User: The target is a tyrosine specific protein phosphatases domain-containing protein from Planctomycetota: MMVDSPSAAGDAKPPWVERQDPMQASRILPNLWVGSFPRDASDIAQLQQAAGVTAVMNLQTEEDFEYWQIDWERLQESYRTAGVALRHMPVRDFDPDDLRRRLPECVATLAELLQAGHVAYVHCSAGVNRSPSTVIAYLHWVEGWDLDEALRHVRARHSCDPYLEAIQKATEDRREAGS

The starting design is a 76-residue minibinder: SREKVRAALAELIKDLPEGVKNLPIYREVLADESASPEDYLKVFRLMSKERLPSEAAMRAFLDAIHEFEDEEARAQ

Predicted structure:
């Protein structure tokens, strides 16, 4: 019988496999937050109710969803039900070249959300690399901050390790394109 | 300080899978009395590729690195 639970013992996870940390969200500007992925509708409600978030920019890929066992279709429905705008802008994890390529469109999308009056949450998986990098690039390119100032501001508010070299290269790319 | 960074990194290493936590690269960086903030960050970045550490542990490490970088800058 295929539904026999003899596999329950075989389905047990090793004790080291699962570390379920709470979502970490940090405010960078009054209308801009950065952090880790929302796990479920409860985390989305926390963003909405505690932080006033009205739009989420999700930088995770399908590989991230598989790794974290995220039910992406159910999560998308949770955003729709909550009335929170969702922008899915995948950037590959541990790939500074992919970040370099994607930053212009990610920053442009973030700028549009903020200009429209949204309170935005930008996240990746852990909130350590991709999403802080995007927020730093936004501060530098759109708000006009010096890059060092943007980096210090974000690091003072959120524990992160942004892809600084990728941001620098994307900034040079932008200048060469006549932006 | 360096000692706070080393302690936080050691805590991250404990959370790695058994097959990974004993790799020489981790032991070597912790034993290096002259390791820079960037040397520790390079190991952290490699560790992250193996397994995503807990966010609390990552935050503690990154805060310690930030503090160590500030100390190094003031010593200049």
């Amino acid at each position: 019988m295929m539904v026999d639970s003899p596999s329950a013992a075989g389905d047990a996870k090793p004790p080291w496999v699962e570390r379920q940390d709470p979502m970490q969200a940090s405010r960078i500007l009054p209308n801009l937050w950065v952090g880790s992925f929302p796990r479920d509708a409860s985390d989305i409600a926390q963003l909405q109710q505690a932080a006033g978030v009205t739009a989420v920019m999700n930088l995770q890929t399908e590989e991230d969803f598989e790794y974290w066992q995220i039910d992406w279709e159910r999560l998308q429905e949770s955003y729709r039900t909550a009335g929170v705008a969702l922008r899915h802008m995948p950037v590959r994890d541990f790939d500074p070249d992919d970040l370099r390529r994607r930053l212009p469109e990610c920053v442009a999308t973030l700028a549009e959300l903020l200009q429209a009056g949204h309170v935005a949450y930008v996240h990746c998986s852990a909130g350590v690399n991709r999403s802080p990098s995007t927020v730093i690039a936004y501060l530098h390119w759109v708000e006009g901050w010096d890059l060092d100032e943007a980096l210090r501001h974000v690091r003072a508010r959120h524990s992160c390790d942004p892809y600084l070299e990728a941001i620098q290269k994307a900034t040079e790319d932008r200048r060469e394109a006549g932006s | 300080s360096r000692e706070k960074v080393r302690a936080a990194l050691a805590e991250l290493i404990k959370d790695l899978p058994e097959g990974v936590k004993n790799l020489p690269i981790y032991r070597e960086v912790l034993a290096d009395e002259s390791a820079s903030p960037e040397d520790y960050l390079k190991v952290f970045r490699l560790m992250s590729k193996e397994r995503l550490p807990s966010e609390a542990a990552m935050r503690a490490f990154l805060d310690a690195i930030h503090e160590f970088e500030d100390e190094e800058a003031r010593a200049q």

How does it sit on the target?

Advisor: It has no reliably predicted placement. Every structure and outcome here is computed by a structure prediction model, with no binding measured. Each step makes substitutions in the working design, meaning the best binder so far.

User: Is the R59L variant predicted to bind the target worse?

Advisor: Yes, worse. Leucine removes a positive charge from the binder's helix 4, but neither version docks convincingly, so contacts offer no explanation. The start remains the working design.

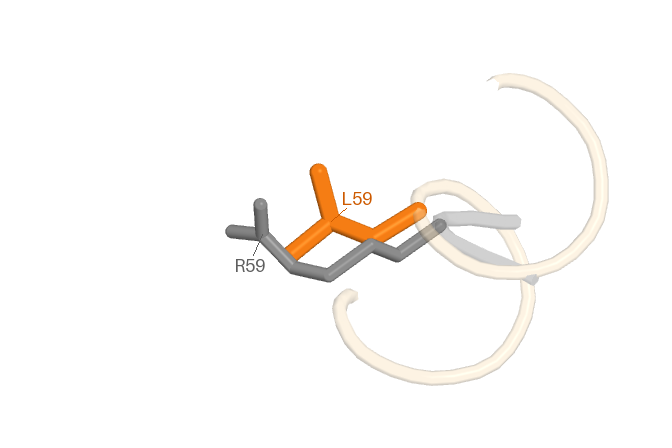
R59L, with the old binder overlaid on the new pose, the old side chain gray and the new orange; target residues, blue elsewhere, are too distant to appear. Each close-up shows one of several predicted models, with close polar atoms joined by dashes; a bond that most other predictions lack is treated as absent in the text.

User: Good or bad for predicted binding: F44Y, S54T and L62F?

Advisor: Bad, so they are dropped. They enlarge side chains in helix 3, a loop and helix 4, respectively. Placement remains uncertain, leaving the cause unclear.

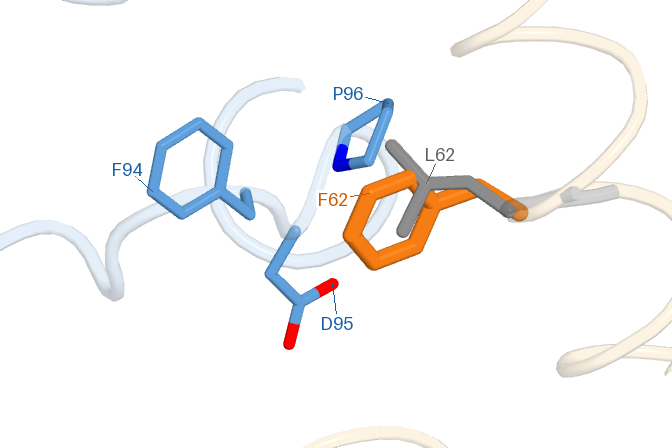
L62F near target F94, D95 and P96, with the old binder overlaid on the new pose.

User: For P17M, which way does predicted binding move?

Advisor: Downward. Flexible methionine replaces a rigid loop proline, but there is still no dependable interface to interpret. P17 stays.

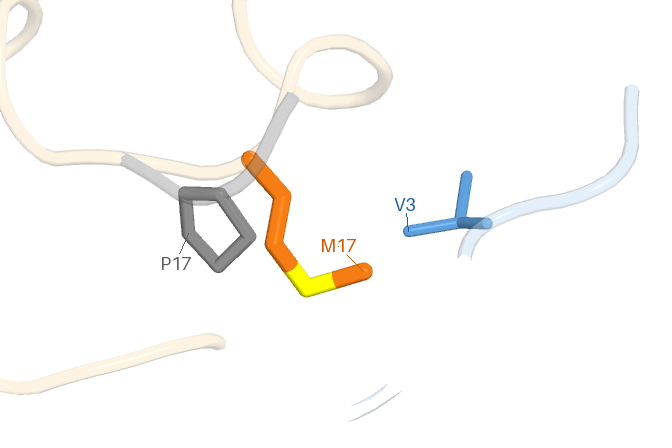
P17M near target V3, with the old binder overlaid on the new pose.

User: Is the variant with D15Q, S48R, L52H and P53L expected to bind worse?

Advisor: No, better, and it now has a credible pose. In helix 3, R48 lies against target F94 and V128 and hydrogen-bonds to target N129, a reach serine lacks. The binder's loop residue H52 meets the target's aromatic Y67 and W68, while binder Q15 and L53 make no consistent contact. All four carry forward, with their individual contributions unresolved.

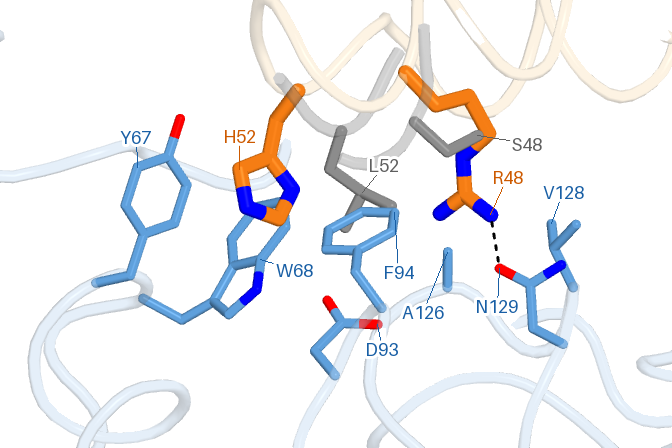
L52H and S48R with target Y67, W68, F94, V128 and N129.

User: Are E18K, L41Y and L62E good or bad for modelled binding?

Advisor: Very bad, and the pose becomes uncertain. Binder L62 nestles against target V128, S159 and C160, a largely nonpolar patch that probably suits glutamate poorly. Binder L41 only grazes target D161, and binder E18 has no regular partner, though their substitutions may also matter. None is kept.

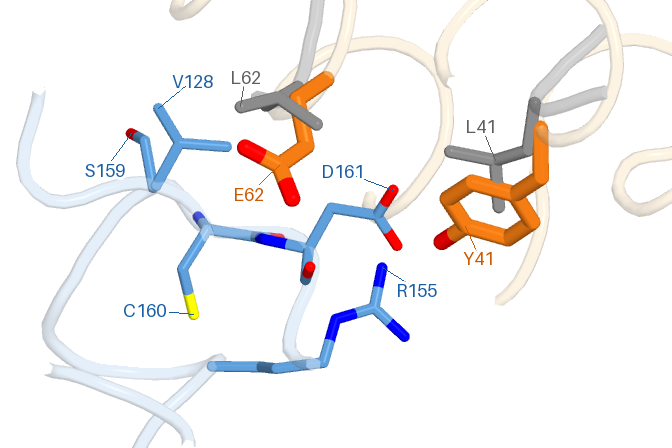
L62E and L41Y overlaid on the earlier pose, near target V128, S159, C160 and D161.

User: For L41N, R45L and E55L, what is the direction of any predicted change?

Advisor: There is essentially none, although the binder docks differently. Its R45 and E55 give up salt bridges to target D161 and R19, respectively. Instead, N41 meets target P30, L45 meets target P30 and N31, and L55 meets target W145. The working design stands.

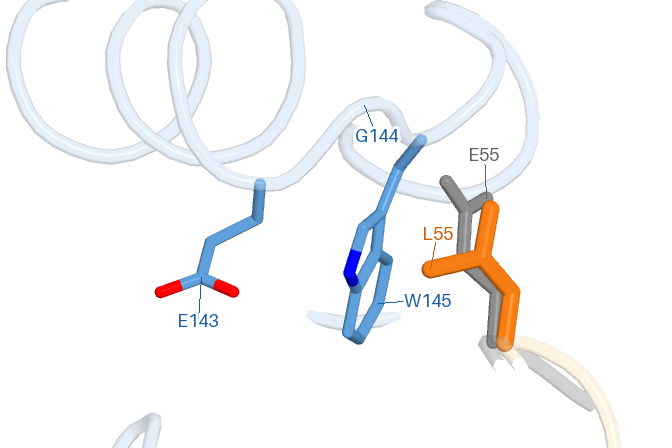
E55L near target E143, G144 and W145, with the old binder overlaid on the new pose.

User: Are E18A, E55K and A56T predicted to make binding worse?

Advisor: No, it is about equal. K55 loses the salt bridge to target R19 but removes a negative charge beside target D21 and reaches target W68 and A126. Binder positions 55 and 56 keep their backbone hydrogen bonds to D21, and position 18 stays uninvolved.

As the pose shifts, binder F44, R48 and R51 gain contacts with target V128, D93 and Y67, respectively, while binder H52 and L62 leave target W68 and V128. Gains and losses may cancel, and nothing carries forward.

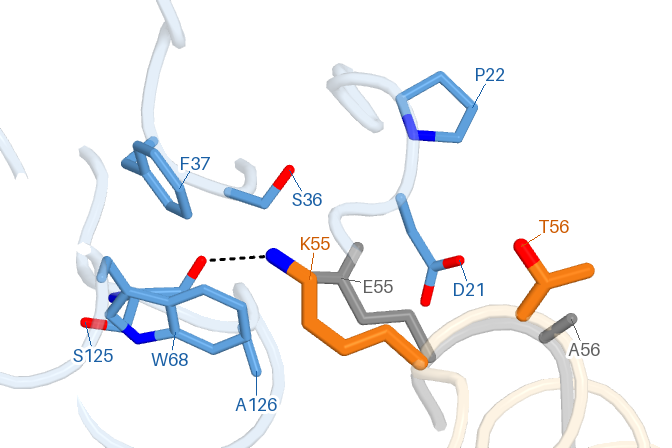
E55K and A56T with target D21, W68 and A126.

User: Good or bad for predicted binding: A56S?

Advisor: Good, by a large margin, so S56 joins the working design. The contacts do not explain it: alanine's backbone hydrogen bond to target D21 gives way to a glancing touch, and binder H52 leaves target Y67. Serine might stabilize the beginning of helix 4, but that is conjecture.

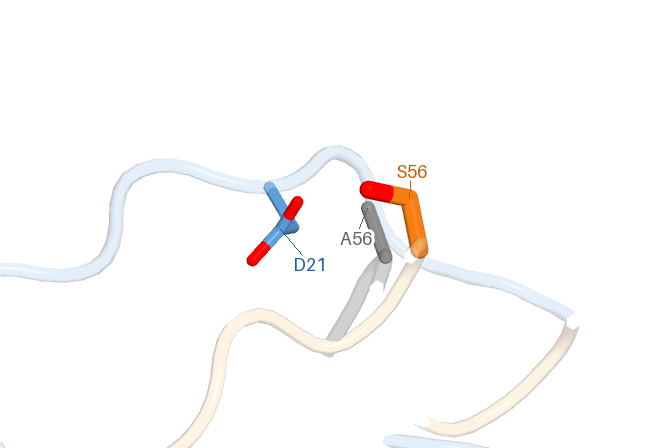
A56S beside target D21.

User: Which way does modelled binding go with L46E, M47A and E55M?

Advisor: Upward, and all three are kept. In a shifted pose, M55 gives up the salt bridge to target R19, retains packing and a backbone hydrogen bond with target D21, and adds target S36, F37, W68 and A126. An uncharged, flexible side chain plausibly suits this partly aromatic pocket beside an aspartate. Binder positions 46 and 47 make no lasting contact before or after, but M55 cannot take sole credit.

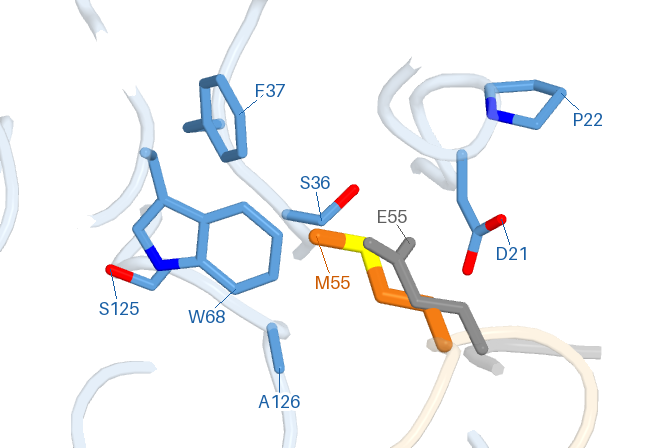
E55M among target D21, S36, F37, W68 and A126.

User: Is the variant with Q15V, R48L and E69V expected to bind worse?

Advisor: Yes, far worse. L48 still touches target F94 but loses target V128 and the hydrogen bond to N129. V69 cannot form glutamate's salt bridge to target R155, and binder position 15 stays uninvolved. Binder M55 also leaves target S36. New contacts from binder F44, H52 and M58 apparently fail to compensate, and the set is discarded.

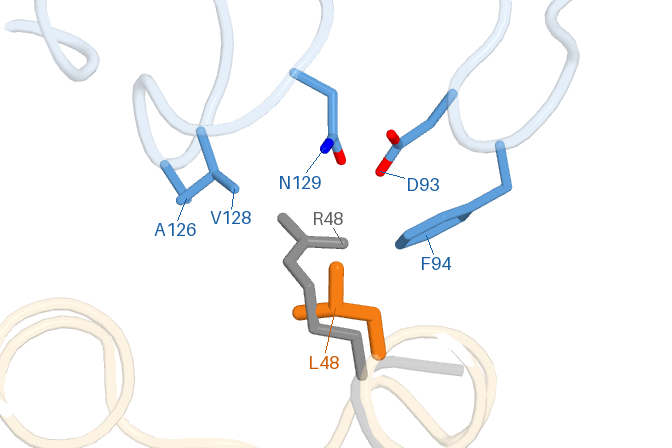
R48L with target F94, V128 and N129.

User: Is G19Q good or bad for computed binding?

Advisor: Neither. This binder loop position has no regular target partner as glycine or glutamine, which fits the lack of effect. G19 stays.

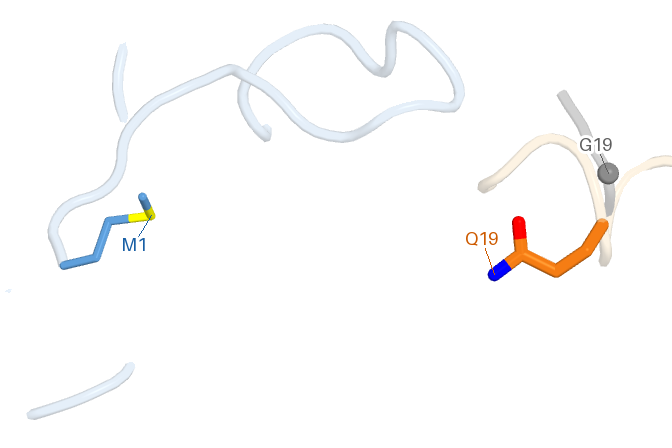
G19Q near target M1.

User: For S54K, which way does predicted binding move?

Advisor: Neither way appreciably. The loop serine brushes target W16 and D21, whereas lysine brushes only D21, forming no salt bridge despite its charge. Binder M55 also loses target S36. S54 is retained.

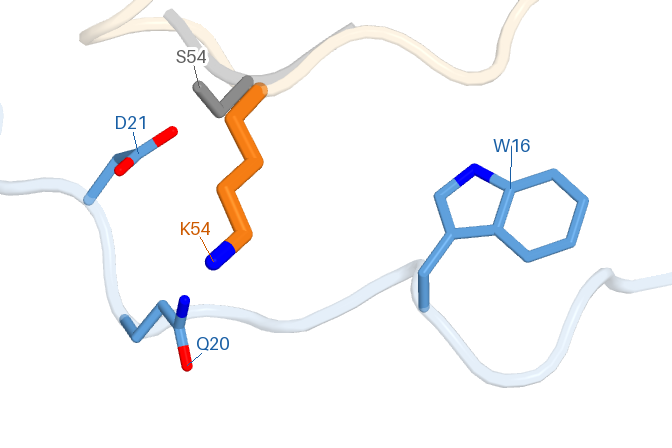
S54K with target W16, Q20 and D21.

User: Are K49M, R59H, L62K and D63S predicted to weaken binding?

Advisor: Yes, greatly, and no reliable pose remains. In the working design, K49 only skims target F94, but R59 and D63 hydrogen-bond to target Q24 and S159, and L62 covers the target's V128 patch. Shortening both polar side chains while adding charge between them probably disrupts this face of helix 4. All four are dropped.

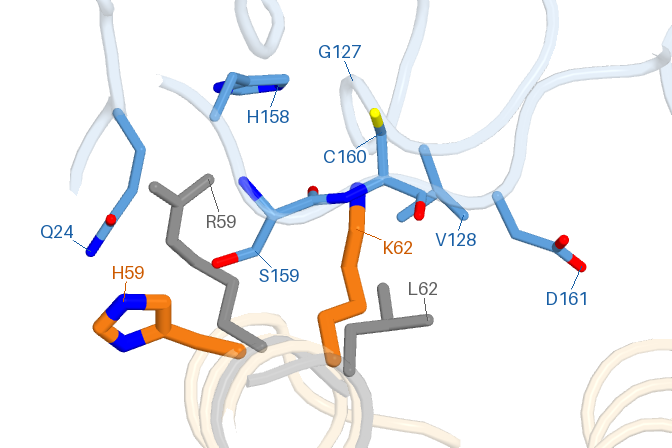
L62K and R59H overlaid on the earlier pose, near target Q24, V128, S159 and C160.

User: Good or bad for modelled binding: H66E?

Advisor: Very bad, so H66 stays. This helix 4 histidine both rests against target R155 and hydrogen-bonds to it. Glutamate might seem a natural partner for arginine, yet it keeps only the packing, forms no salt bridge, and the pose shifts. Histidine's geometry seems to matter more here than opposite charge.

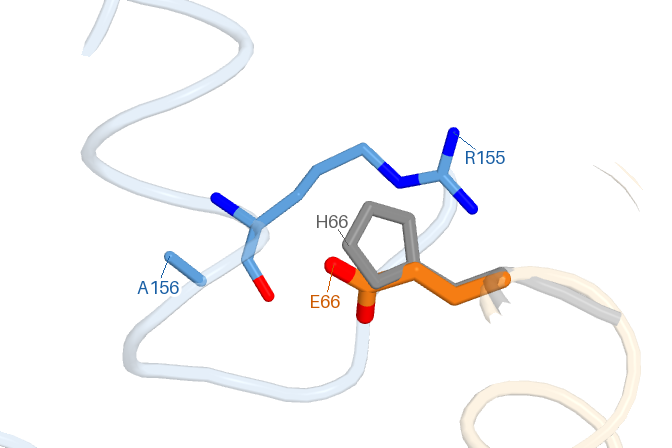
H66E beside target R155 and A156.

User: In which direction do Q15Y, L53R and S56T take predicted binding?

Advisor: Sharply downward. R53 trades a faint touch on target W16 for packing and a hydrogen bond with target Y67. T56 hydrogen-bonds to target D21, replacing the backbone bond S56 makes in the working design, and Y15 finds no partner. Binder R59 loses its hydrogen bond to target Q24 and its packing against S159, which may outweigh the additions. None is kept.

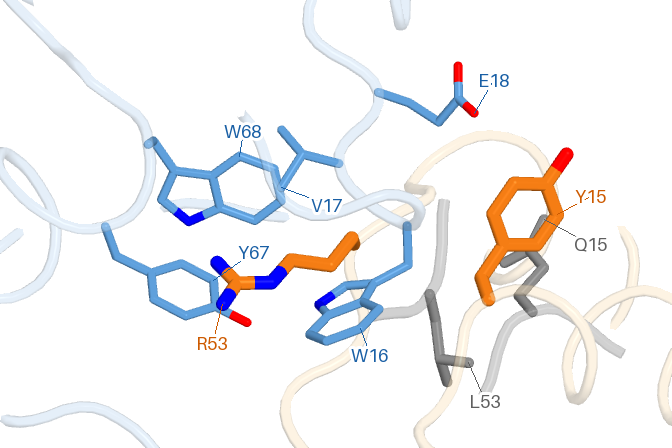
L53R and Q15Y with target W16, Y67 and W68.

User: Is the variant with E18F, L53F, L62W and D63R expected to bind worse?

Advisor: Yes, much worse, with no trustworthy placement. Tryptophan may crowd the patch that binder L62 fits, and arginine reverses the charge where binder D63 bonds to target S159. Binder loop positions 18 and 53 have little contact to lose, though blame cannot be separated. The working design stands.

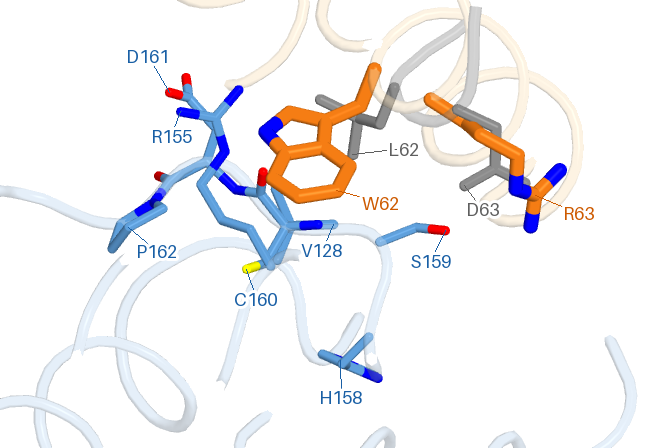
L62W and D63R overlaid on the earlier pose, near target V128, S159 and C160.

User: Is D63E good or bad for computed binding?

Advisor: Neither. The longer acid only grazes target S159, losing the hydrogen bond, and binder R59 also slips off S159. That bond therefore looks dispensable, at least with the charge preserved. D63 stays.

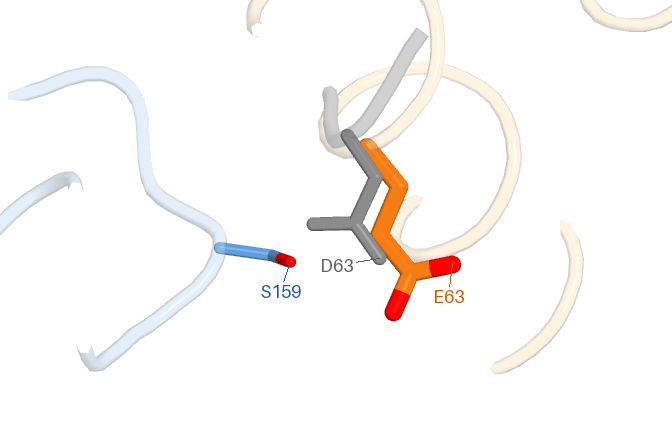
D63E beside target S159.

User: For E18A, F44M, R48E and K49Q, which way does predicted binding go?

Advisor: Downward, so they are dropped. E48 keeps target F94 but loses target V128 and N129, and sits near the target's acidic D161, probably causing repulsion. Binder S56 also loses its backbone bond to target D21. Q49 settles more closely against F94, while binder position 44 still grazes D161 and position 18 stays uninvolved.

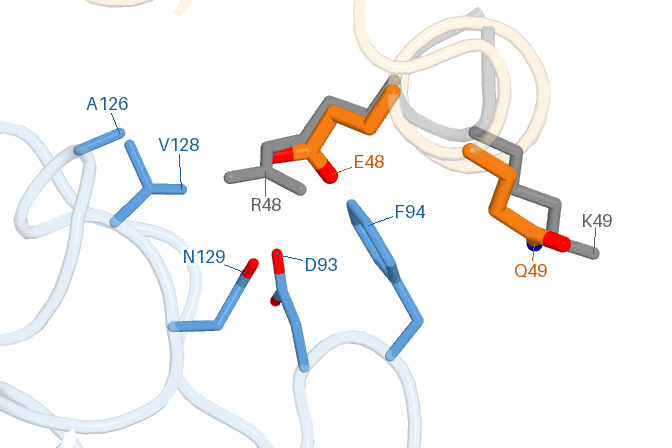
R48E and K49Q with target D93, F94, V128 and N129.

User: Which design is best overall?

Advisor: The working design carrying D15Q, L46E, M47A, S48R, L52H, P53L, E55M and A56S: SREKVRAALAELIKQLPEGVKNLPIYREVLADESASPEDYLKVFREARKERHLSMSAMRAFLDAIHEFEDEEARAQ

It has a confidently modelled interface and is predicted to bind far better than the start.

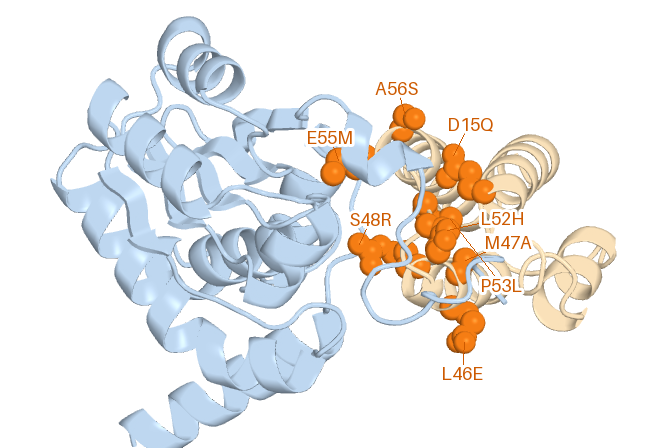
The final complex, with the target pale blue, the binder pale orange and side chains that differ from the start as orange spheres.

User: What does this target want from a binder?

Advisor: The predictions favor an interface built from helices 3 and 4 and their connecting loop. On helix 3, R45 pairs with target D161, and the long, positive R48 spans target F94, V128 and N129. In the loop, R51 meets target Y67 and F94, while H52 rests against target P14 and W16.

On helix 4, they favor flexible, nonpolar M55 by target F37 and W68, small, polar S56 by target D21, and medium-sized, nonpolar L62 against target V128 and C160. Polar partners complete that face: R59 for target Q24, either acid at 63 near target S159, and H66 and E69 for target R155.

Single substitutions support S56 and H66 most directly, and argue against glutamate at 66. Combined substitutions suggest, less firmly, avoiding charged or bulky aromatic side chains at 62 and leucine or glutamate at 48.